# Fitting a minibinder to a bacterial DUF5678 domain

This site poses a problem of mixed chemistry. Nonpolar and aromatic side chains on the target's helices and strands lie beside acidic residues and backbone groups that can form hydrogen bonds. A binder must cover the greasy surface while giving partners to any polar atoms it buries.

The target is a bacterial DUF5678 domain-containing protein, possibly just one domain of it: MKSKQQVVSENFEAFEKQLPQLLQTHAGKYALLRDKKVVEFFDSVGDAVKYGRDNFPDGLYSVQLVTQEVEDLGYFSHAVP

The starting design is a helical minibinder of 88 residues: SEEEEEEERIAREILRQVRRLLREMEEEGEEYEPPVVQFLRALARVLERKLENGELPSYNVLIQAALFIYQLGEDPGAAMYLFQLLRR

In silico complex, binder last:
Amino acid sequence: MKSKQQVVSENFEAFEKQLPQLLQTHAGKYALLRDKKVVEFFDSVGDAVKYGRDNFPDGLYSVQLVTQEVEDLGYFSHAVP
Amino acid sequence: SEEEEEEERIAREILRQVRRLLREMEEEGEEYEPPVVQFLRALARVLERKLENGELPSYNVLIQAALFIYQLGEDPGAAMYLFQLLRR
């Protein structure tokens, strides 16, 4: 069984790879990820969390905000000495 | 202003919780850390820099940090409280 940390980490990596495309289509939305894939988008964090709790009772999902700042921080985190 | 003071207080609480997450996520990774840990460290540095300079972190940075606190933290209720505060 994967830990929550492992699930969030794997989903985040998958999210980062898709983020340039998501910024073109879903900027400002909250993406819910399961099994390293985006499952659904939401307009609010509350809706995303509710969906995750209702549909994935094992807790093995993650939510990420689709924003340019996340993409910029991802670049910064890899490039900074 | 009262709003700026409250936002600073919220941002300092979020930074405290992000630092707590980073301590708990300390894992072996002899040559690298997982991307999520690298990202959380960058988030913490942005928060620290803004607060040191007397600036308020952006909403997007704060909500992203709160999402990780919710997903990785020991107390989801505390994170839900942060979400409510940030919606103002």

Every structure and effect described here is computed, and none has been measured in a binding experiment. Mutations are always in the binder, and each mutant is compared with the parent sequence, the best design up to that point.

## Mutant 1

Pro35→Ala, Val61→His and Gln71→Leu together are predicted to diminish binding severely. No reliable complex emerges. In the parent sequence, Pro35 touches target Glu13, Val61 grazes target Glu69, and Gln71 hydrogen-bonds to the backbone of target Val63. Leucine cannot make that bond, a plausible cost, although the three effects cannot be separated.

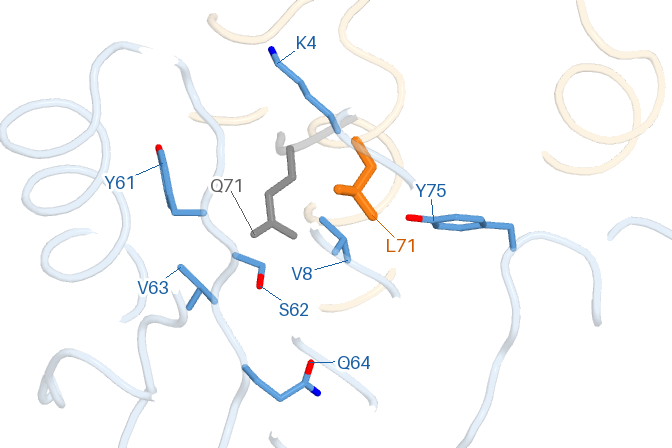
Gln71→Leu is shown near target Val8, Ser62 and Val63, with the old side chain gray, the new one orange and target residues blue. The close-ups each come from a single predicted structure, whose polar contacts are dashed; only those that persist from model to model count as bonds in the text.

## Mutant 2

Ala42→Val is predicted to be neutral. Both side chains lie against target Ser77, so the extra methyl groups on the binder's second helix find no new partner.

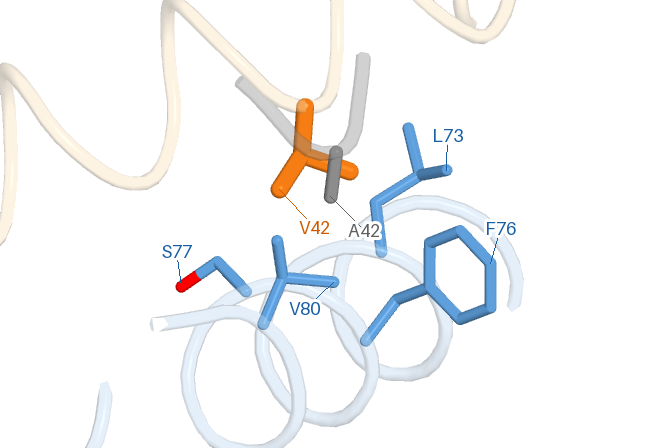
Ala42→Val is shown with target Leu73, Phe76 and Ser77.

## Mutant 3

Phe39→Ile is expected to reduce affinity. From the second helix, the ring reaches target Phe12, Val70, Leu73 and Gly74, whereas isoleucine keeps only Phe12. A short, branched side chain apparently covers this surface less well than a flat ring.

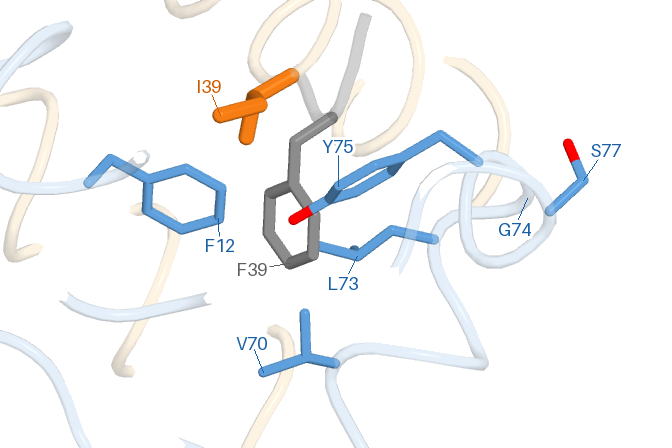
Phe39→Ile is shown with target Phe12, Val70, Leu73 and Gly74.

## Mutant 4

Ala42→Ile leaves predicted affinity about the same. Isoleucine adds target Leu73 to the Ser77 contact, and binder Pro35 gains target Phe12, but binder Leu67 loses target Gln64. As with valine, more nonpolar bulk brings no clear benefit.

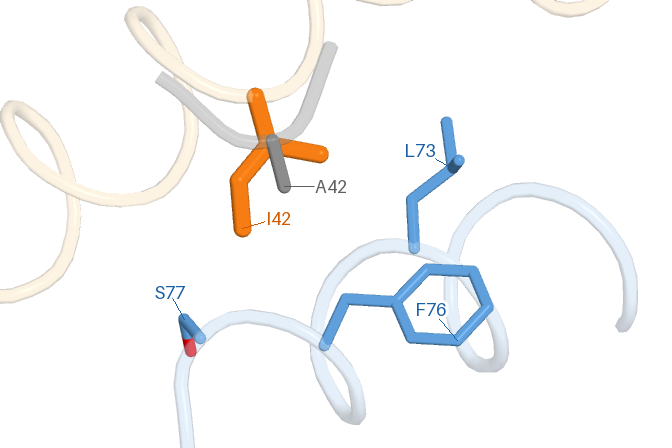
Ala42→Ile is shown with target Leu73, Phe76 and Ser77.

## Mutant 5

The mutant carrying Met25→Thr, Tyr70→Asp and Gln71→Ile is expected to be a much weaker binder. The model cannot place it with confidence. Met25, on the first helix, originally touches target Gln5, and Tyr70, on the third, covers target Val49. Aspartate would bring charge to that nonpolar patch, while isoleucine cannot hydrogen-bond to target Val63. Any of the changes could contribute.

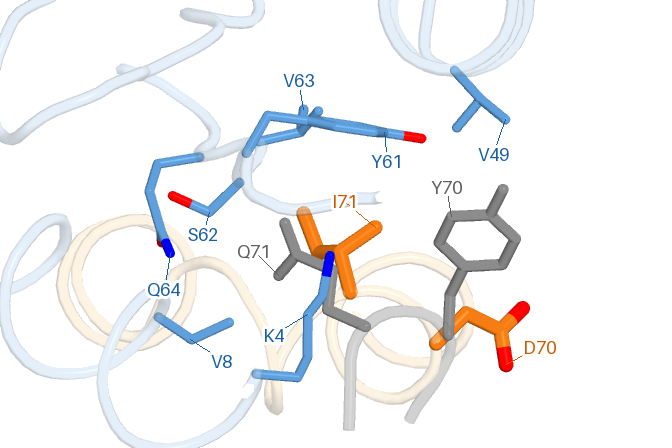
Gln71→Ile and Tyr70→Asp, overlaid on the earlier design's pose, are shown with target Val49, Tyr61, Ser62 and Val63.

## Mutant 6

Tyr70→Arg alone is predicted to be strongly deleterious. Again there is no dependable binding geometry. A flexible cation probably replaces the ring poorly against target Val49, especially with target Arg53 nearby. Together with the aspartate mutant, this suggests that the position favors an uncharged, aromatic side chain.

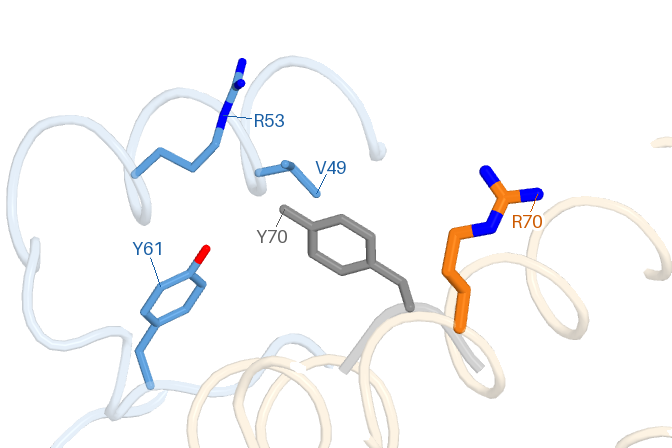
Tyr70→Arg, overlaid on the earlier design's pose, is shown with target Val49, Arg53 and Tyr61.

## Mutant 7

With Pro35→Ile, Ala42→Tyr and Asn60→Arg, the design is predicted to bind far more weakly. Arg60, on the third helix, keeps a hydrogen bond to target Thr67 and replaces the one to Glu69 with a salt bridge. However, the binder shifts: position 35 moves from target Glu13 to Ser9, position 42 moves from target Ser77 to Tyr75, and binder Phe39 and Leu43 lose target Leu73. An attractive charge pair evidently does not guarantee a better overall fit.

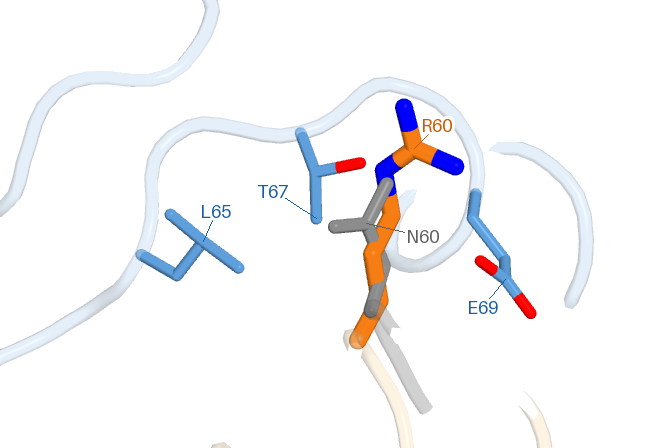
Asn60→Arg is shown with target Leu65, Thr67 and Glu69.

## Mutant 8

Glu33→Thr, Val36→Asn and Ala42→Arg are together expected to enhance affinity. Loop position 33 has no lasting target contact before or after, and Asn36 meets target Ser9 and Phe12 as valine did. Arg42 leaves target Ser77 and brushes Glu69 and Val70.

Elsewhere, binder Tyr59 gains a hydrogen bond to target Tyr30, binder Pro35 gains target Phe12, and binder Leu43 trades target Leu73 for Val70. Binder Phe39 loses target Leu73 and Gly74. Added positive charge may suit the target's acidic loop, but no single mutation can be credited. All three enter the parent sequence.

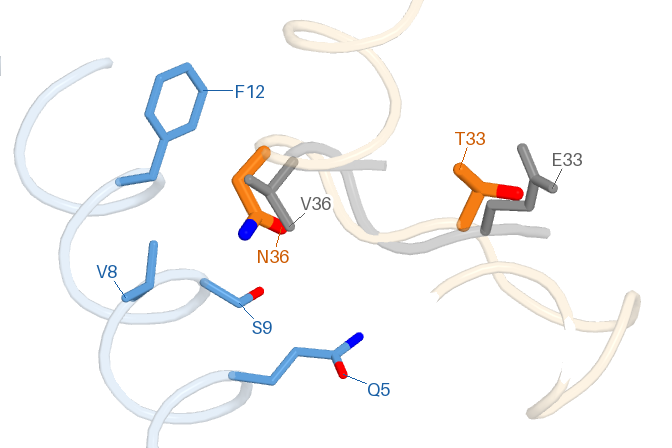
Val36→Asn and Glu33→Thr are shown with target Gln5, Val8, Ser9 and Phe12.

## Mutant 9

Combining Glu55→Leu, Leu67→Tyr and Arg88→Phe is predicted to diminish binding sharply. The resulting complex is too uncertain to interpret. Loop residues Glu55 and Arg88 have no persistent target contacts, whereas Leu67, on the third helix, nestles among target Tyr30, Val45 and Val63. Crowding by tyrosine is the likeliest explanation, though it is not tested alone.

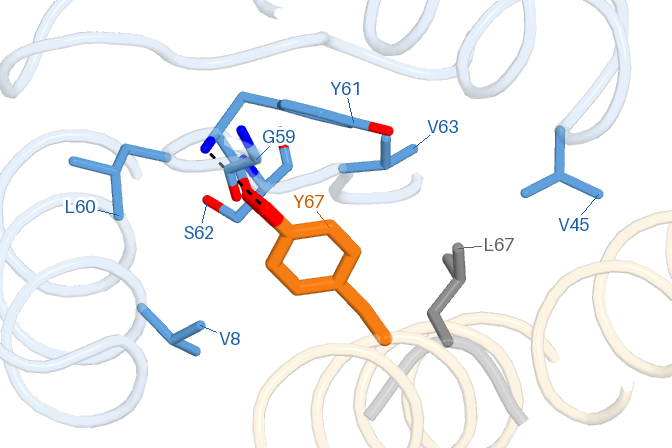
Leu67→Tyr is shown with target Val45, Tyr61, Ser62 and Val63.

## Mutant 10

The net effect of Phe39→Tyr, Lys50→Glu and Phe83→Val is predicted to be neutral. Tyr39 retains the ring's contacts with target Phe12, Glu69 and Val70 and adds a hydrogen bond to the Val70 backbone. Position 50 stays out of contact, and Val83, on the fourth helix, still reaches target Val45. Opposing effects could be cancelling.

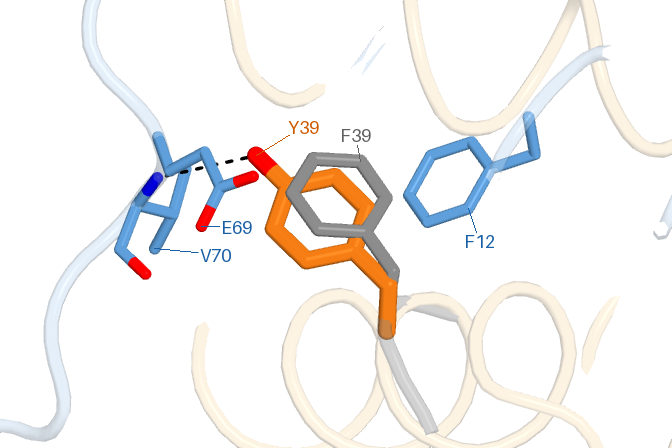
Phe39→Tyr is shown with target Phe12, Glu69 and Val70.

## Mutant 11

Pro35→Arg is expected to give a weaker binder. At the start of the second helix, arginine forms a salt bridge with target Glu16 but gives up proline's contact with Phe12. Binder Thr33 and Asn36 make new contacts around target Gln5, yet Asn36 also loses Phe12. These gains apparently do not repay uncovering the aromatic ring.

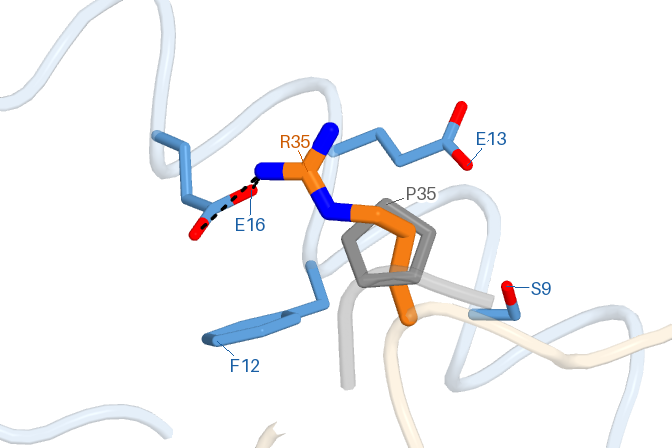
Pro35→Arg is shown with target Ser9, Phe12, Glu13 and Glu16.

## Mutant 12

Arg49→Asn is expected to have little effect on affinity. Neither side chain at this second-helix position steadily engages the target, so no interface contact depends on the charge.

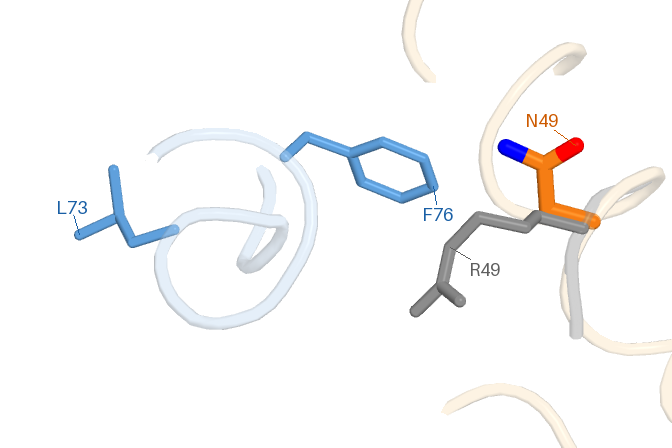
Arg49→Asn is shown with target Leu73 and Phe76.

## Mutant 13

Arg49→Gly is likewise predicted to be neutral. Removing the side chain costs no target contact. Glycine generally destabilizes helices, but no such penalty is apparent here.

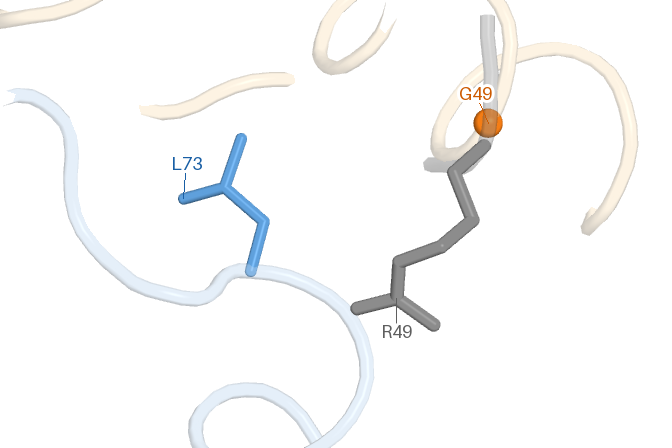
Arg49→Gly is shown with target Leu73.

## Mutant 14

Leu72→Glu is predicted to diminish binding. Leucine, on the third helix, lies against target Lys4, Gln5 and Val8, while glutamate keeps only Val8 and forms no salt bridge with the lysine. Binder Phe39 and Leu43 also lose target Val70, though binder Val46 gains target Leu73. The position appears to need nonpolar surface more than a complementary charge.

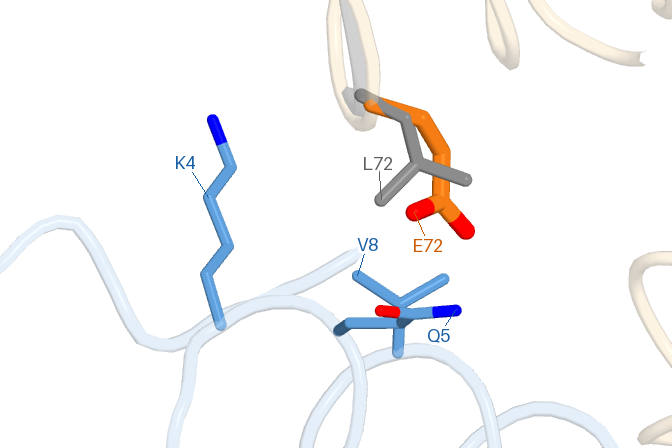
Leu72→Glu is shown with target Lys4, Gln5 and Val8.

## Mutant 15

With Glu28→His, predicted binding is essentially unchanged. This loop glutamate only skims target Gln5, and histidine makes no lasting contact. A new contact between binder Val46 and target Glu71 brings no evident advantage.

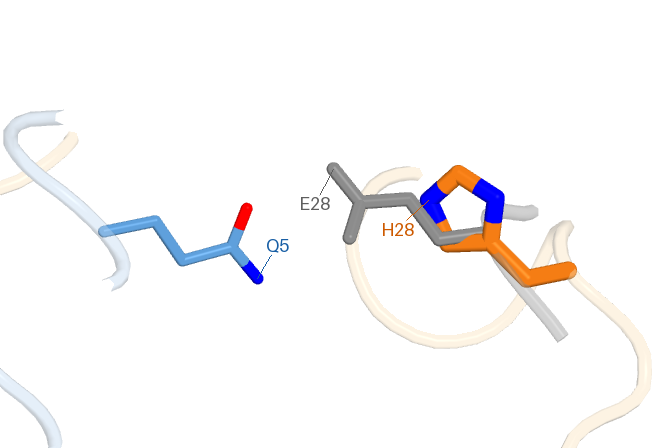
Glu28→His is shown with target Gln5.

## Mutant 16

The Gln71→Asn mutant is predicted to bind more tightly. Asparagine preserves the contact with target Ser62 and the hydrogen bond to the Val63 backbone, and adds a contact with Val8. Binder Leu67 meanwhile exchanges target Val45 for Leu65. The shorter amide may seat the third helix better while still satisfying the strand, which neither leucine nor isoleucine could do. Asn71 joins the parent sequence.

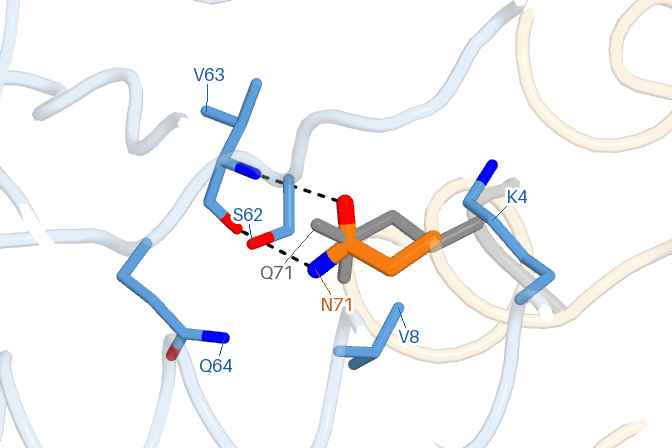
Gln71→Asn is shown with target Val8, Ser62 and Val63.

## Mutant 17

Phe39→His is expected to leave affinity much as it is. Histidine keeps target Phe12 but loses Glu69, while binder Gln64 gains target Thr67. Isoleucine also kept Phe12, albeit in an earlier parent sequence, so the tolerance of histidine and tyrosine may reflect their flat rings.

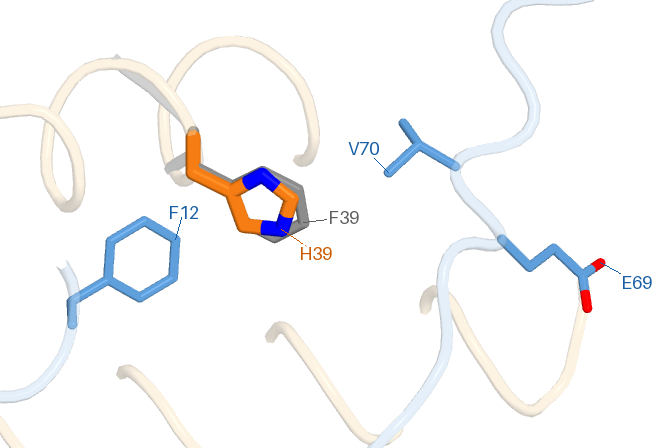
Phe39→His is shown with target Phe12, Glu69 and Val70.

## Mutant 18

Ser58→Ile, Leu67→Ile and Phe68→Thr are collectively predicted to be deleterious. Loop residue 58 loses its hydrogen bonds to target Glu71, and Thr68 no longer reaches target Phe12. Ile67 keeps target Tyr30 and Val63 but trades Gln64 and Leu65 for Val45. New contacts from binder Asn36 to target Val8 and binder Phe39 to target Leu73 seem insufficient, though the loss cannot be assigned to one mutation.

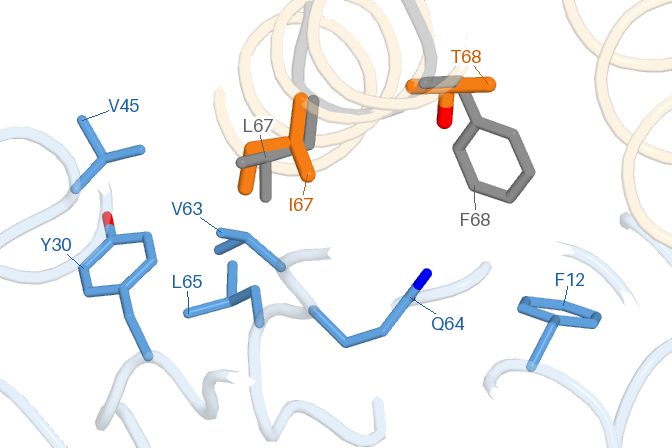
Leu67→Ile and Phe68→Thr are shown with target Phe12, Tyr30, Val45, Val63 and Leu65.

## The final design

The best design overall is mutant 16, which carries Glu33→Thr, Val36→Asn, Ala42→Arg and Gln71→Asn. It is expected to be a stronger binder than the starting design, and its interface is modelled with confidence.

Its sequence is: SEEEEEEERIAREILRQVRRLLREMEEEGEEYTPPNVQFLRRLARVLERKLENGELPSYNVLIQAALFIYNLGEDPGAAMYLFQLLRR

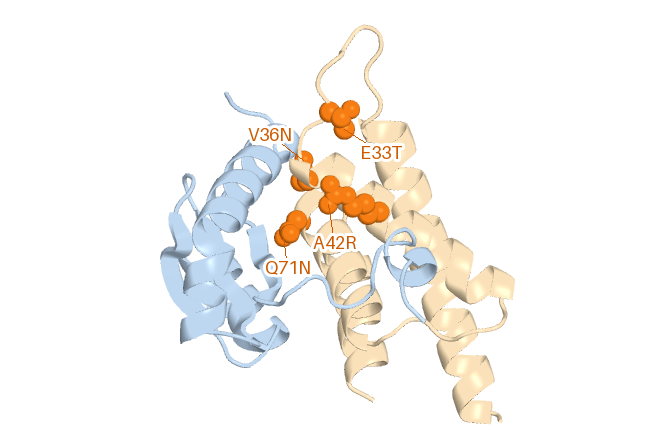
The final complex is shown with the target pale blue, the binder pale orange and the side chains that differ from the start as orange spheres.

## What this target asks of a binder

The predictions favor keeping the target's nonpolar surface covered, chiefly by the binder's second and third helices. Target Phe12 is enclosed by binder Pro35, Asn36, Phe68 and a flat ring at position 39. Binder Leu72 covers target Val8, Tyr70 covers target Val49 and hydrogen-bonds to Tyr61, and Leu67 fits against target Tyr30 and Val63. The evidence for leucine at 67 and phenylalanine at 68 comes only from combined mutations.

Polar groups are favored where they have well-placed partners, most clearly a short amide at binder position 71 facing the backbone of target Val63. In the final model, binder Ser58 and Asn60 hydrogen-bond to target Glu71 and Thr67, and binder Arg42 forms a salt bridge with target Glu69, although none is tested alone. Binder positions 28 and 49 appear permissive.

The predictions argue against the charged replacements tried at binder positions 35, 70 and 72, against isoleucine at 39 and, less certainly, against a purely nonpolar residue at 71. On this surface, a new salt bridge appears to be a poor exchange for existing nonpolar contact.